# Side-chain preferences of a nanobody against Mini-ribonuclease 3

The target is Mini-ribonuclease 3 from Acholeplasma laidlawii, a small member of the RNase III family. The site considered here consists of helical surfaces and an adjoining loop, and the binder is a nanobody (VHH) of 115 residues.

Target sequence: MNGLALAYLGDAYYELEIRKYLITQGIRNVGKLHTEKVRLASNEAQASIMNYFLSLEILSEEEIDAYKKGRNKSHNSRKQMDMVTYQQATGFESLIGYLSIIDEQRAKDLINLGITFIKQGGYNG

Starting nanobody: QLQLVESGGGLVQAGGSMRLSCAASRNVSYYVTGWHRQAPGKQRELVAKIFERIIRYADSVKGRFTISRDNTKNTVYLQMNSLKVEDTAVYYCAAFNPTTGDEYWGQGTQVTVSS

Predicted structure:
Amino acid sequence: MNGLALAYLGDAYYELEIRKYLITQGIRNVGKLHTEKVRLASNEAQASIMNYFLSLEILSEEEIDAYKKGRNKSHNSRKQMDMVTYQQATGFESLIGYLSIIDEQRAKDLINLGITFIKQGGYNG
Amino acid sequence: QLQLVESGGGLVQAGGSMRLSCAASRNVSYYVTGWHRQAPGKQRELVAKIFERIIRYADSVKGRFTISRDNTKNTVYLQMNSLKVEDTAVYYCAAFNPTTGDEYWGQGTQVTVSS
């Protein structure tokens, strides 16, 4: 399966899960919903979460392969300044897209881990 | 300083079960914790690791071993079922702090599976 197609799916799946999360937290103001969504779902947030997963070494070989499929295909369409961030975010979306088909509970568990990481002020390096 | 102490190892017959425990000297909820093993003449290999609700198993133990963690007791468990002779190894508890990059290891406990 094409890594960009998996990232296409993962982009939508992750966005939906983040919006559900924010509503369940009681946020009703659309401006605040947008601000919090960007905090959790921007390319920078996704890249940071992806780096966190890699550092934990909790991903299976199949999950790493799914991530790589999105990461390796992504630089064809991006400008030089944000290419690394875009590659990591696309790899993250490809991983999530893959899992959303194969093991949806695993996808949700990884998304929750990423939310926790961001909310705890997680910084890479 | 985090200390890890394994217990529960010993001799067991093939097809049997055994539970390993790893007591941590402090709260490990922020650590990736797990088990590795080293058979004679082989490299140390991952058995299982757990962080939050995320678990990873080595392919060789999937469906037979179960890792769990009780954060209130600072203890990590490895339930080993359907044991095979090739599971014979020294089993090490490990903890990784993803914030600092520090790794901590126990001294290991011997598991011997006899046919």

Residues are numbered sequentially along each chain, without an antibody numbering scheme. On the target, L56, I58, L110 and L113 form a hydrophobic patch bordered by the charged E57, R106 and D109. The starting nanobody meets it mainly through CDR2, with smaller contributions from CDR1 and CDR3.

Nothing here rests on measurement; all structures and effects are predicted. Each variant is made from, and compared with, the best design so far, termed the incumbent. Substitutions always refer to the nanobody.

## 1. K49->N + F96->S

Binder K49, in CDR2, hydrogen-bonds to the backbone of target E57 and rests against I58, while binder F96, in CDR3, grazes target S55. The variant, modelled in complex with the target, is seemingly a far weaker binder. No reliable pose emerges. Asparagine may be too short to reach the target loop, but the two substitutions cannot be judged separately.

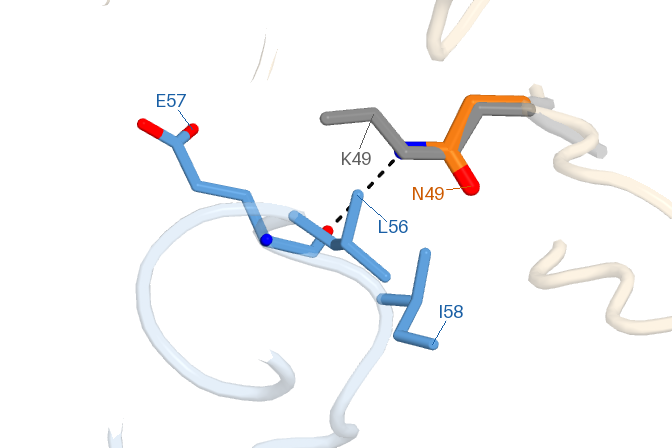
K49->N beside target L56, E57 and I58, with the old side chain in gray, the new one in orange and target residues in blue. Only one of the repeated predictions is pictured each time, with dashes for its possible hydrogen bonds; the text follows the consensus of the predictions, so the two can differ.

## 2. V32->W

In CDR1, binder V32 lies against target L56. The predicted consequence of V32->W is greatly weakened binding. The nanobody can no longer be placed with confidence, plausibly because an indole ring is too large for the space beside that leucine.

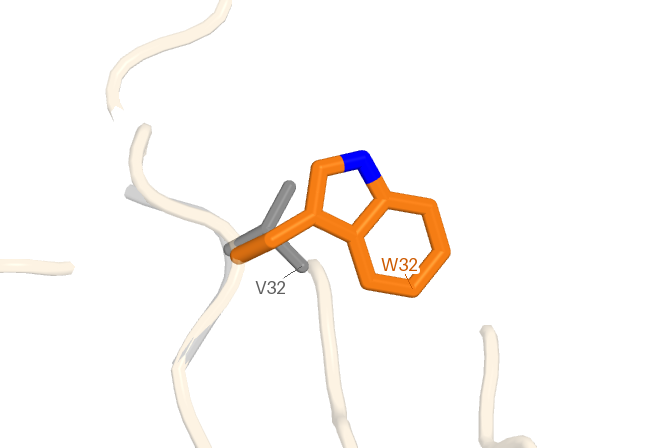
V32->W, with the old binder laid onto the new pose and no target residue near enough to draw.

## 3. V32->D + I55->E

Binder V32 touches target L56, and binder I55, in CDR2, hydrogen-bonds through its backbone to target R106. The computed outcome is a large loss of binding. The resulting pose is uncertain. Burying a carboxylate against leucine would be costly, although the glutamate may also contribute.

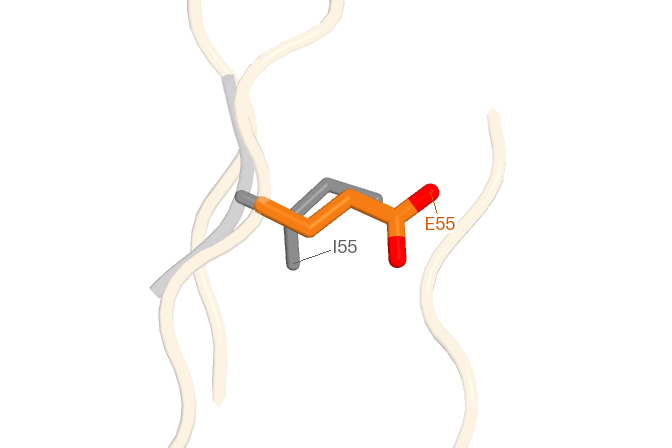
I55->E, with the old binder superposed on the new pose and no target residue within drawing range.

## 4. R56->K

Binder R56, in CDR2, hydrogen-bonds to the backbone of target E57 and leans on I58. R56->K, applied to this binder, yields a far looser predicted complex, without a dependable pose. Lysine keeps the charge and gives up the branched guanidinium group, but the contacts do not explain so large an effect. The starting design remains the incumbent.

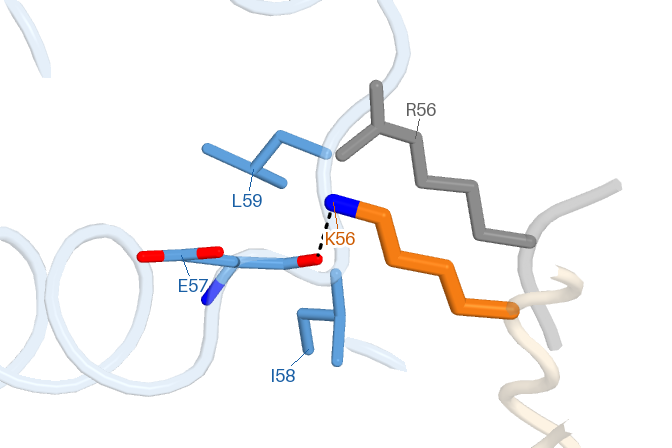
R56->K beside target E57, I58 and L59.

## 5. I54->V + F96->R

Binder I54, in CDR2, sits among target I58, D109 and L110, whereas binder F96 only brushes target S55. Modelled with the target, this variant is seemingly a stronger binder, and it becomes the incumbent.

V54 retains the isoleucine's partners and adds target L113, while R96 hydrogen-bonds to the backbone of target S55 and L56. A smaller side chain may let CDR2 settle more closely, and arginine suits exposed carbonyls near a helix end. Either could account for the gain.

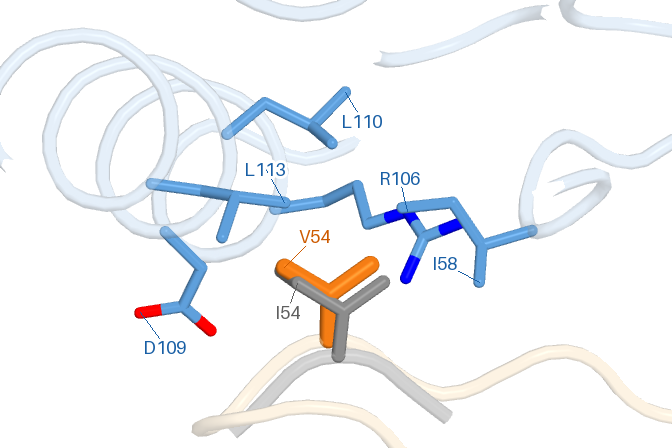
I54->V among target I58, R106, D109, L110 and L113.

## 6. R53->K + R56->T

In the incumbent's CDR2, R53 has marginal contact with target D109. Binder R56 bonds to the backbone of target E57 and L59 and lies against I58 and L59. The expected consequence of the pair is preserved binding, and the incumbent stands.

K53 remains marginal, while T56 hydrogen-bonds to target R106 and the I58 backbone. The salt bridge to target E57 passes from binder K49 to R96, so gains and losses may cancel.

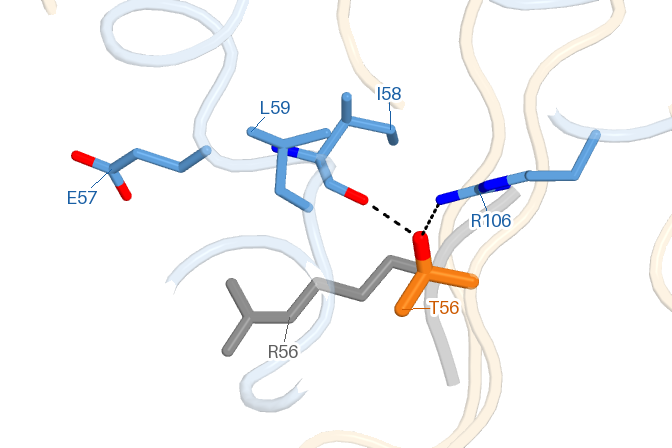
R56->T with target E57, I58, L59 and R106.

## 7. F51->I + V54->R

Binder F51, in CDR2, covers target L56 and L113, and binder V54 contacts target I58, D109, L110 and L113. The predicted outcome is a severe loss of binding, with no trustworthy pose. A long, charged arginine plausibly fits poorly in the valine's largely hydrophobic niche, though this pair alone cannot establish the cause.

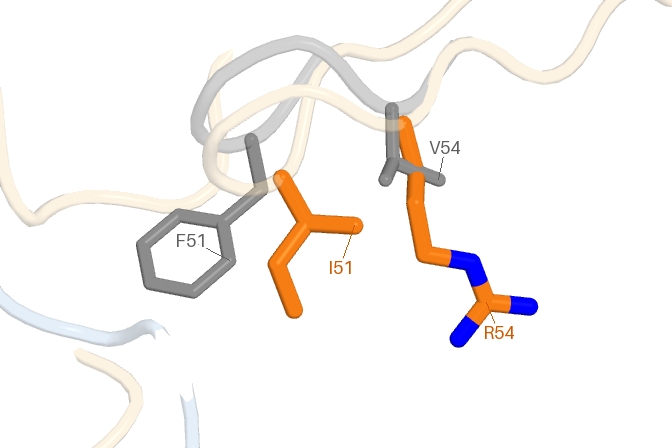
F51->I + V54->R, with the old binder laid onto the new pose and no target residue close enough to show.

## 8. F51->M + E52->N

Binder F51 contacts target L56 and L113, and its CDR2 neighbour E52 also touches L113. Together, the substitutions yield a binder predicted to be equivalent to the incumbent, which is retained.

The pose, however, is different. M51 meets target I58, while N52 bonds to the backbone of target L59 and E61 and rests against S60 and E61. The tie therefore says little about how either residue suits the original arrangement.

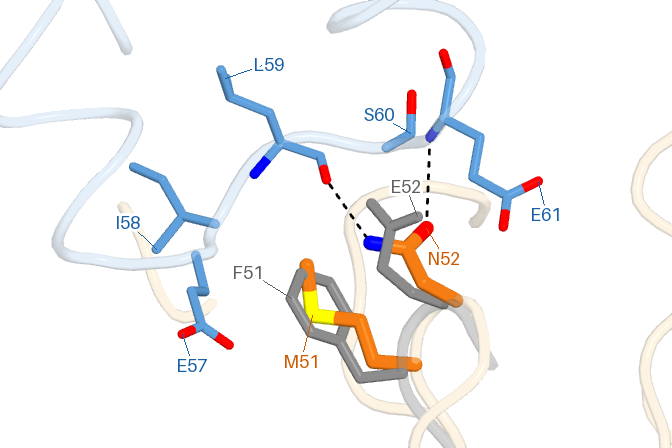
F51->M + E52->N near target E57, I58, L59, S60 and E61, with the old binder laid onto the new pose.

## 9. F51->D

Here aspartate replaces the ring that lies on target L56 and L113. The modelled variant is seemingly a much weaker binder and has no well-defined placement. The likely reason is that a short, charged side chain gives up hydrophobic packing and finds no polar partner between the leucines.

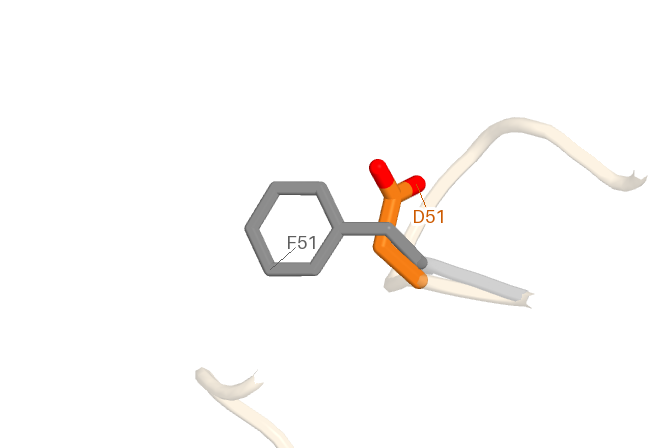
F51->D, with the old binder superposed on the new pose and no target residue near enough to draw.

## 10. F51->I

Isoleucine now replaces the same ring over target L56 and L113, with no accompanying substitution. The predicted consequence is greatly strengthened binding, and the variant becomes the incumbent.

I51 keeps both leucines and adds target I58. Binder Y30 gains contact with target Q120, and binder E52 touches and hydrogen-bonds to target T116, although the K49 salt bridge and the hold of binder R56 on target L59 are lost. A compact aliphatic residue may seat the nanobody better along the helix. The result also implicates V54->R in the loss seen in variant 7.

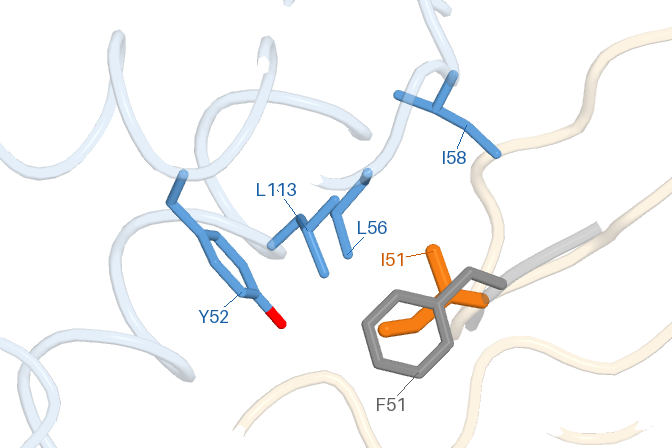
F51->I among target Y52, L56, I58 and L113.

## 11. R96->H + P98->Y

In CDR3, binder R96 now only skims target S55 and L56, while binder P98 rests on target Y52 and L56. The computed outcome is no real change in binding, and neither substitution is kept. H96 has no persistent contact, Y98 lies against target S55 and L56, and binder V32 gains packing with that leucine. This edge of the interface appears permissive.

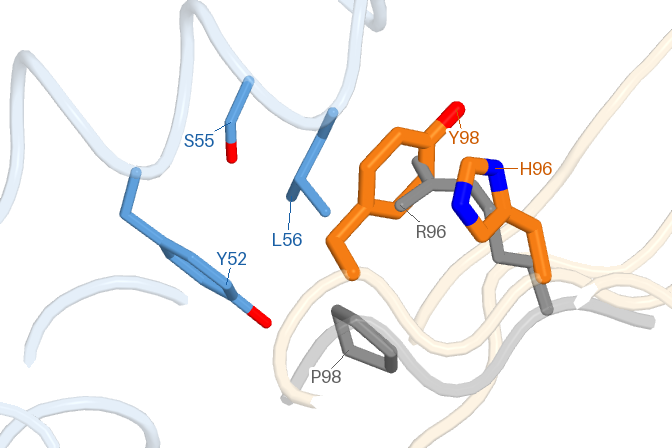
R96->H + P98->Y beside target Y52, S55 and L56.

## 12. R56->N

The incumbent's R56 bonds to the backbone of target E57 and contacts I58. R56->N yields a looser predicted binder and is set aside. N56 still touches target I58 and hydrogen-bonds to its backbone and to R106. Elsewhere, binder K49 loses a bond to target L56 and binder P98 leaves target Y52, while binder Y30 and R96 gain hydrogen bonds. Threonine makes similar bonds in variant 6 without penalty, so the contacts offer no clear explanation.

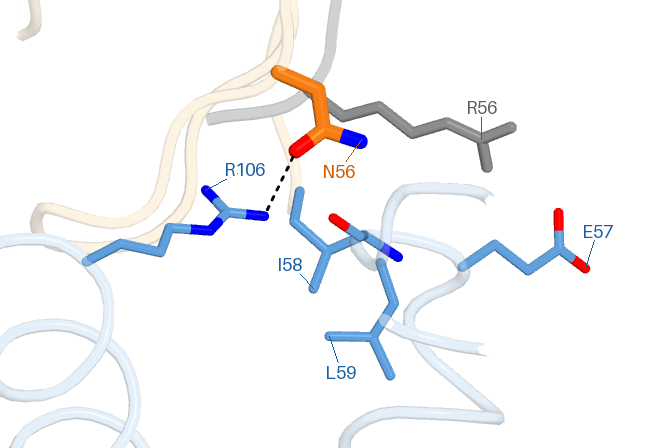
R56->N with target E57, I58, L59 and R106.

## 13. R56->K + R96->Y

Binder R56 engages target E57 and I58, and binder R96 lightly touches target S55 and L56. In the modelled complex, the variant is seemingly no different as a binder, so the incumbent stays.

K56 contacts target I58 and bonds to the L59 backbone, Y96 has no lasting partner, and binder Y30 gains a hydrogen bond to target Q120. The contrast with variant 4 suggests that tolerance of this lysine depends on the surrounding sequence.

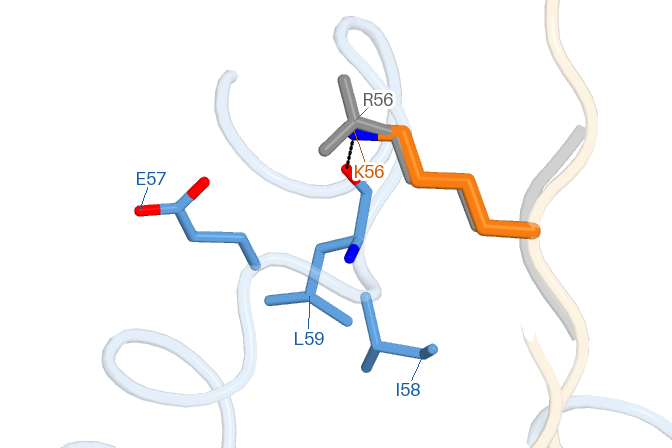
R56->K alongside target E57, I58 and L59.

## 14. R53->Y + V54->Y

Binder R53 lies against target D109, and binder V54 nestles among target I58, D109, L110 and L113. The expected consequence is sharply weakened binding, and no credible pose remains. Crowding at position 54 would agree with variant 7, although a contribution from Y53 cannot be excluded.

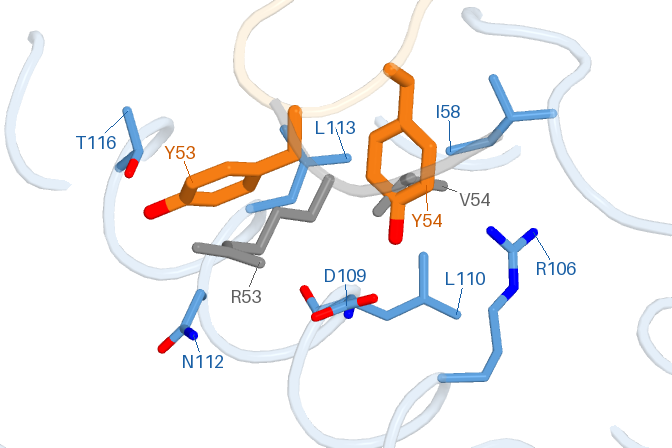
R53->Y + V54->Y with target I58, R106, D109, L110, N112, L113 and T116.

## 15. V32->L + T99->M

Binder V32 scarcely reaches target L56 in the incumbent, and binder T99, in CDR3, has no stable contact. The predicted outcome is a slight gain in binding, making this variant the incumbent.

L32 packs against target L56 and M99 reaches target F117 and Q120, while binder P98 loses its contact with L56. Both longer side chains plausibly bury more nonpolar surface, but their contributions are not separable.

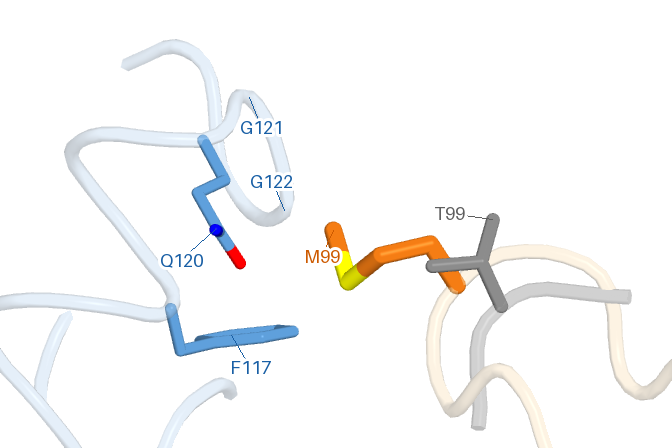
T99->M near target F117, Q120, G121 and G122.

## 16. I51->L

Binder I51 spans target L56, I58 and L113. I51->L yields a binder computed to match the incumbent and is not adopted. L51 keeps both leucines but loses I58. Binder K49 also loses packing on the target loop, while binder R56 gains contact with target L59. Either aliphatic isomer apparently suits the patch.

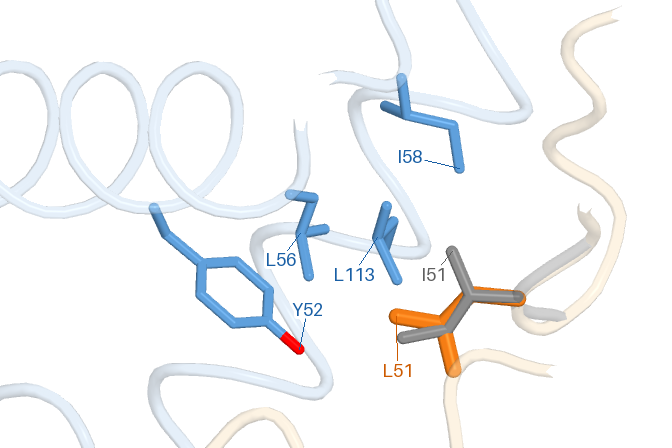
I51->L among target Y52, L56, I58 and L113.

## 17. R53->H + P98->V

Binder R53 contacts target D109, and binder P98 rests on target Y52. The variant, modelled with the target, seemingly binds no differently, and the incumbent is kept. H53 maintains the D109 contact, whereas V98 only grazes target Y52, L56 and Q120. Binder I51 loses target L56 and I58, and binder M99 loses target F117. The contacts do not explain why these losses cost so little.

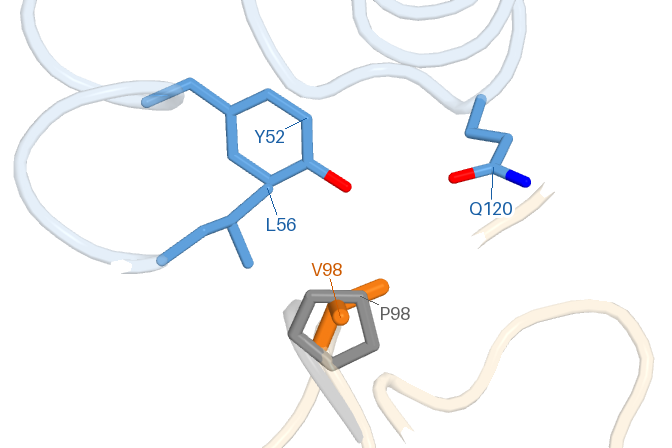
P98->V beside target Y52, L56 and Q120.

## What the target asks of a binder

The best design overall is variant 15, which carries V32->L + F51->I + I54->V + F96->R + T99->M. It is predicted to bind far better than the starting nanobody, and its interface is modelled with confidence.

Final nanobody: QLQLVESGGGLVQAGGSMRLSCAASRNVSYYLTGWHRQAPGKQRELVAKIIERVIRYADSVKGRFTISRDNTKNTVYLQMNSLKVEDTAVYYCAARNPMTGDEYWGQGTQVTVSS

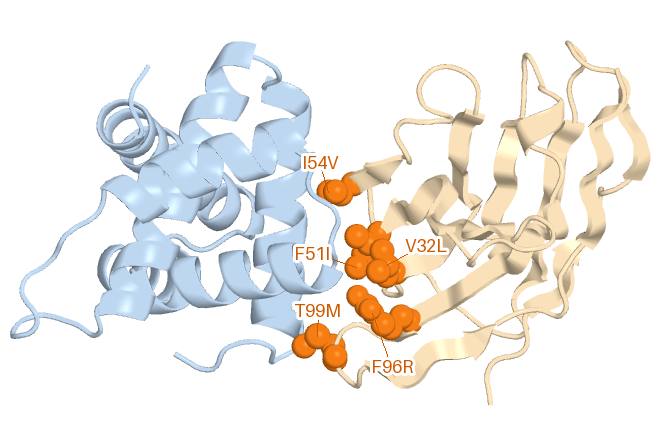
The final complex, with the target in pale blue, the binder in pale orange and side chains that differ from the start as orange spheres.

The predictions favor compact aliphatic side chains in CDR2 over the target's hydrophobic patch: isoleucine or leucine at binder position 51, where the evidence is clearest, and valine at 54. Hydrogen bonds surround this core, from binder K49 and R56 to the target loop's backbone, from the binder I55 backbone to target R106, and from binder E52 to target T116. Arginine is the safest choice at binder position 56, since replacements give mixed results.

At the periphery, the predictions slightly favor binder L32 and M99 as a pair, reaching target L56, F117 and Q120. Binder positions 53, 96 and 98 accept several side chains. The choices to avoid are tryptophan at 32, aspartate at 51 and asparagine at 56. On the less direct evidence of paired substitutions, the predictions also disfavor bulky residues at 54, acidic residues at 32 or 55, and shortening K49.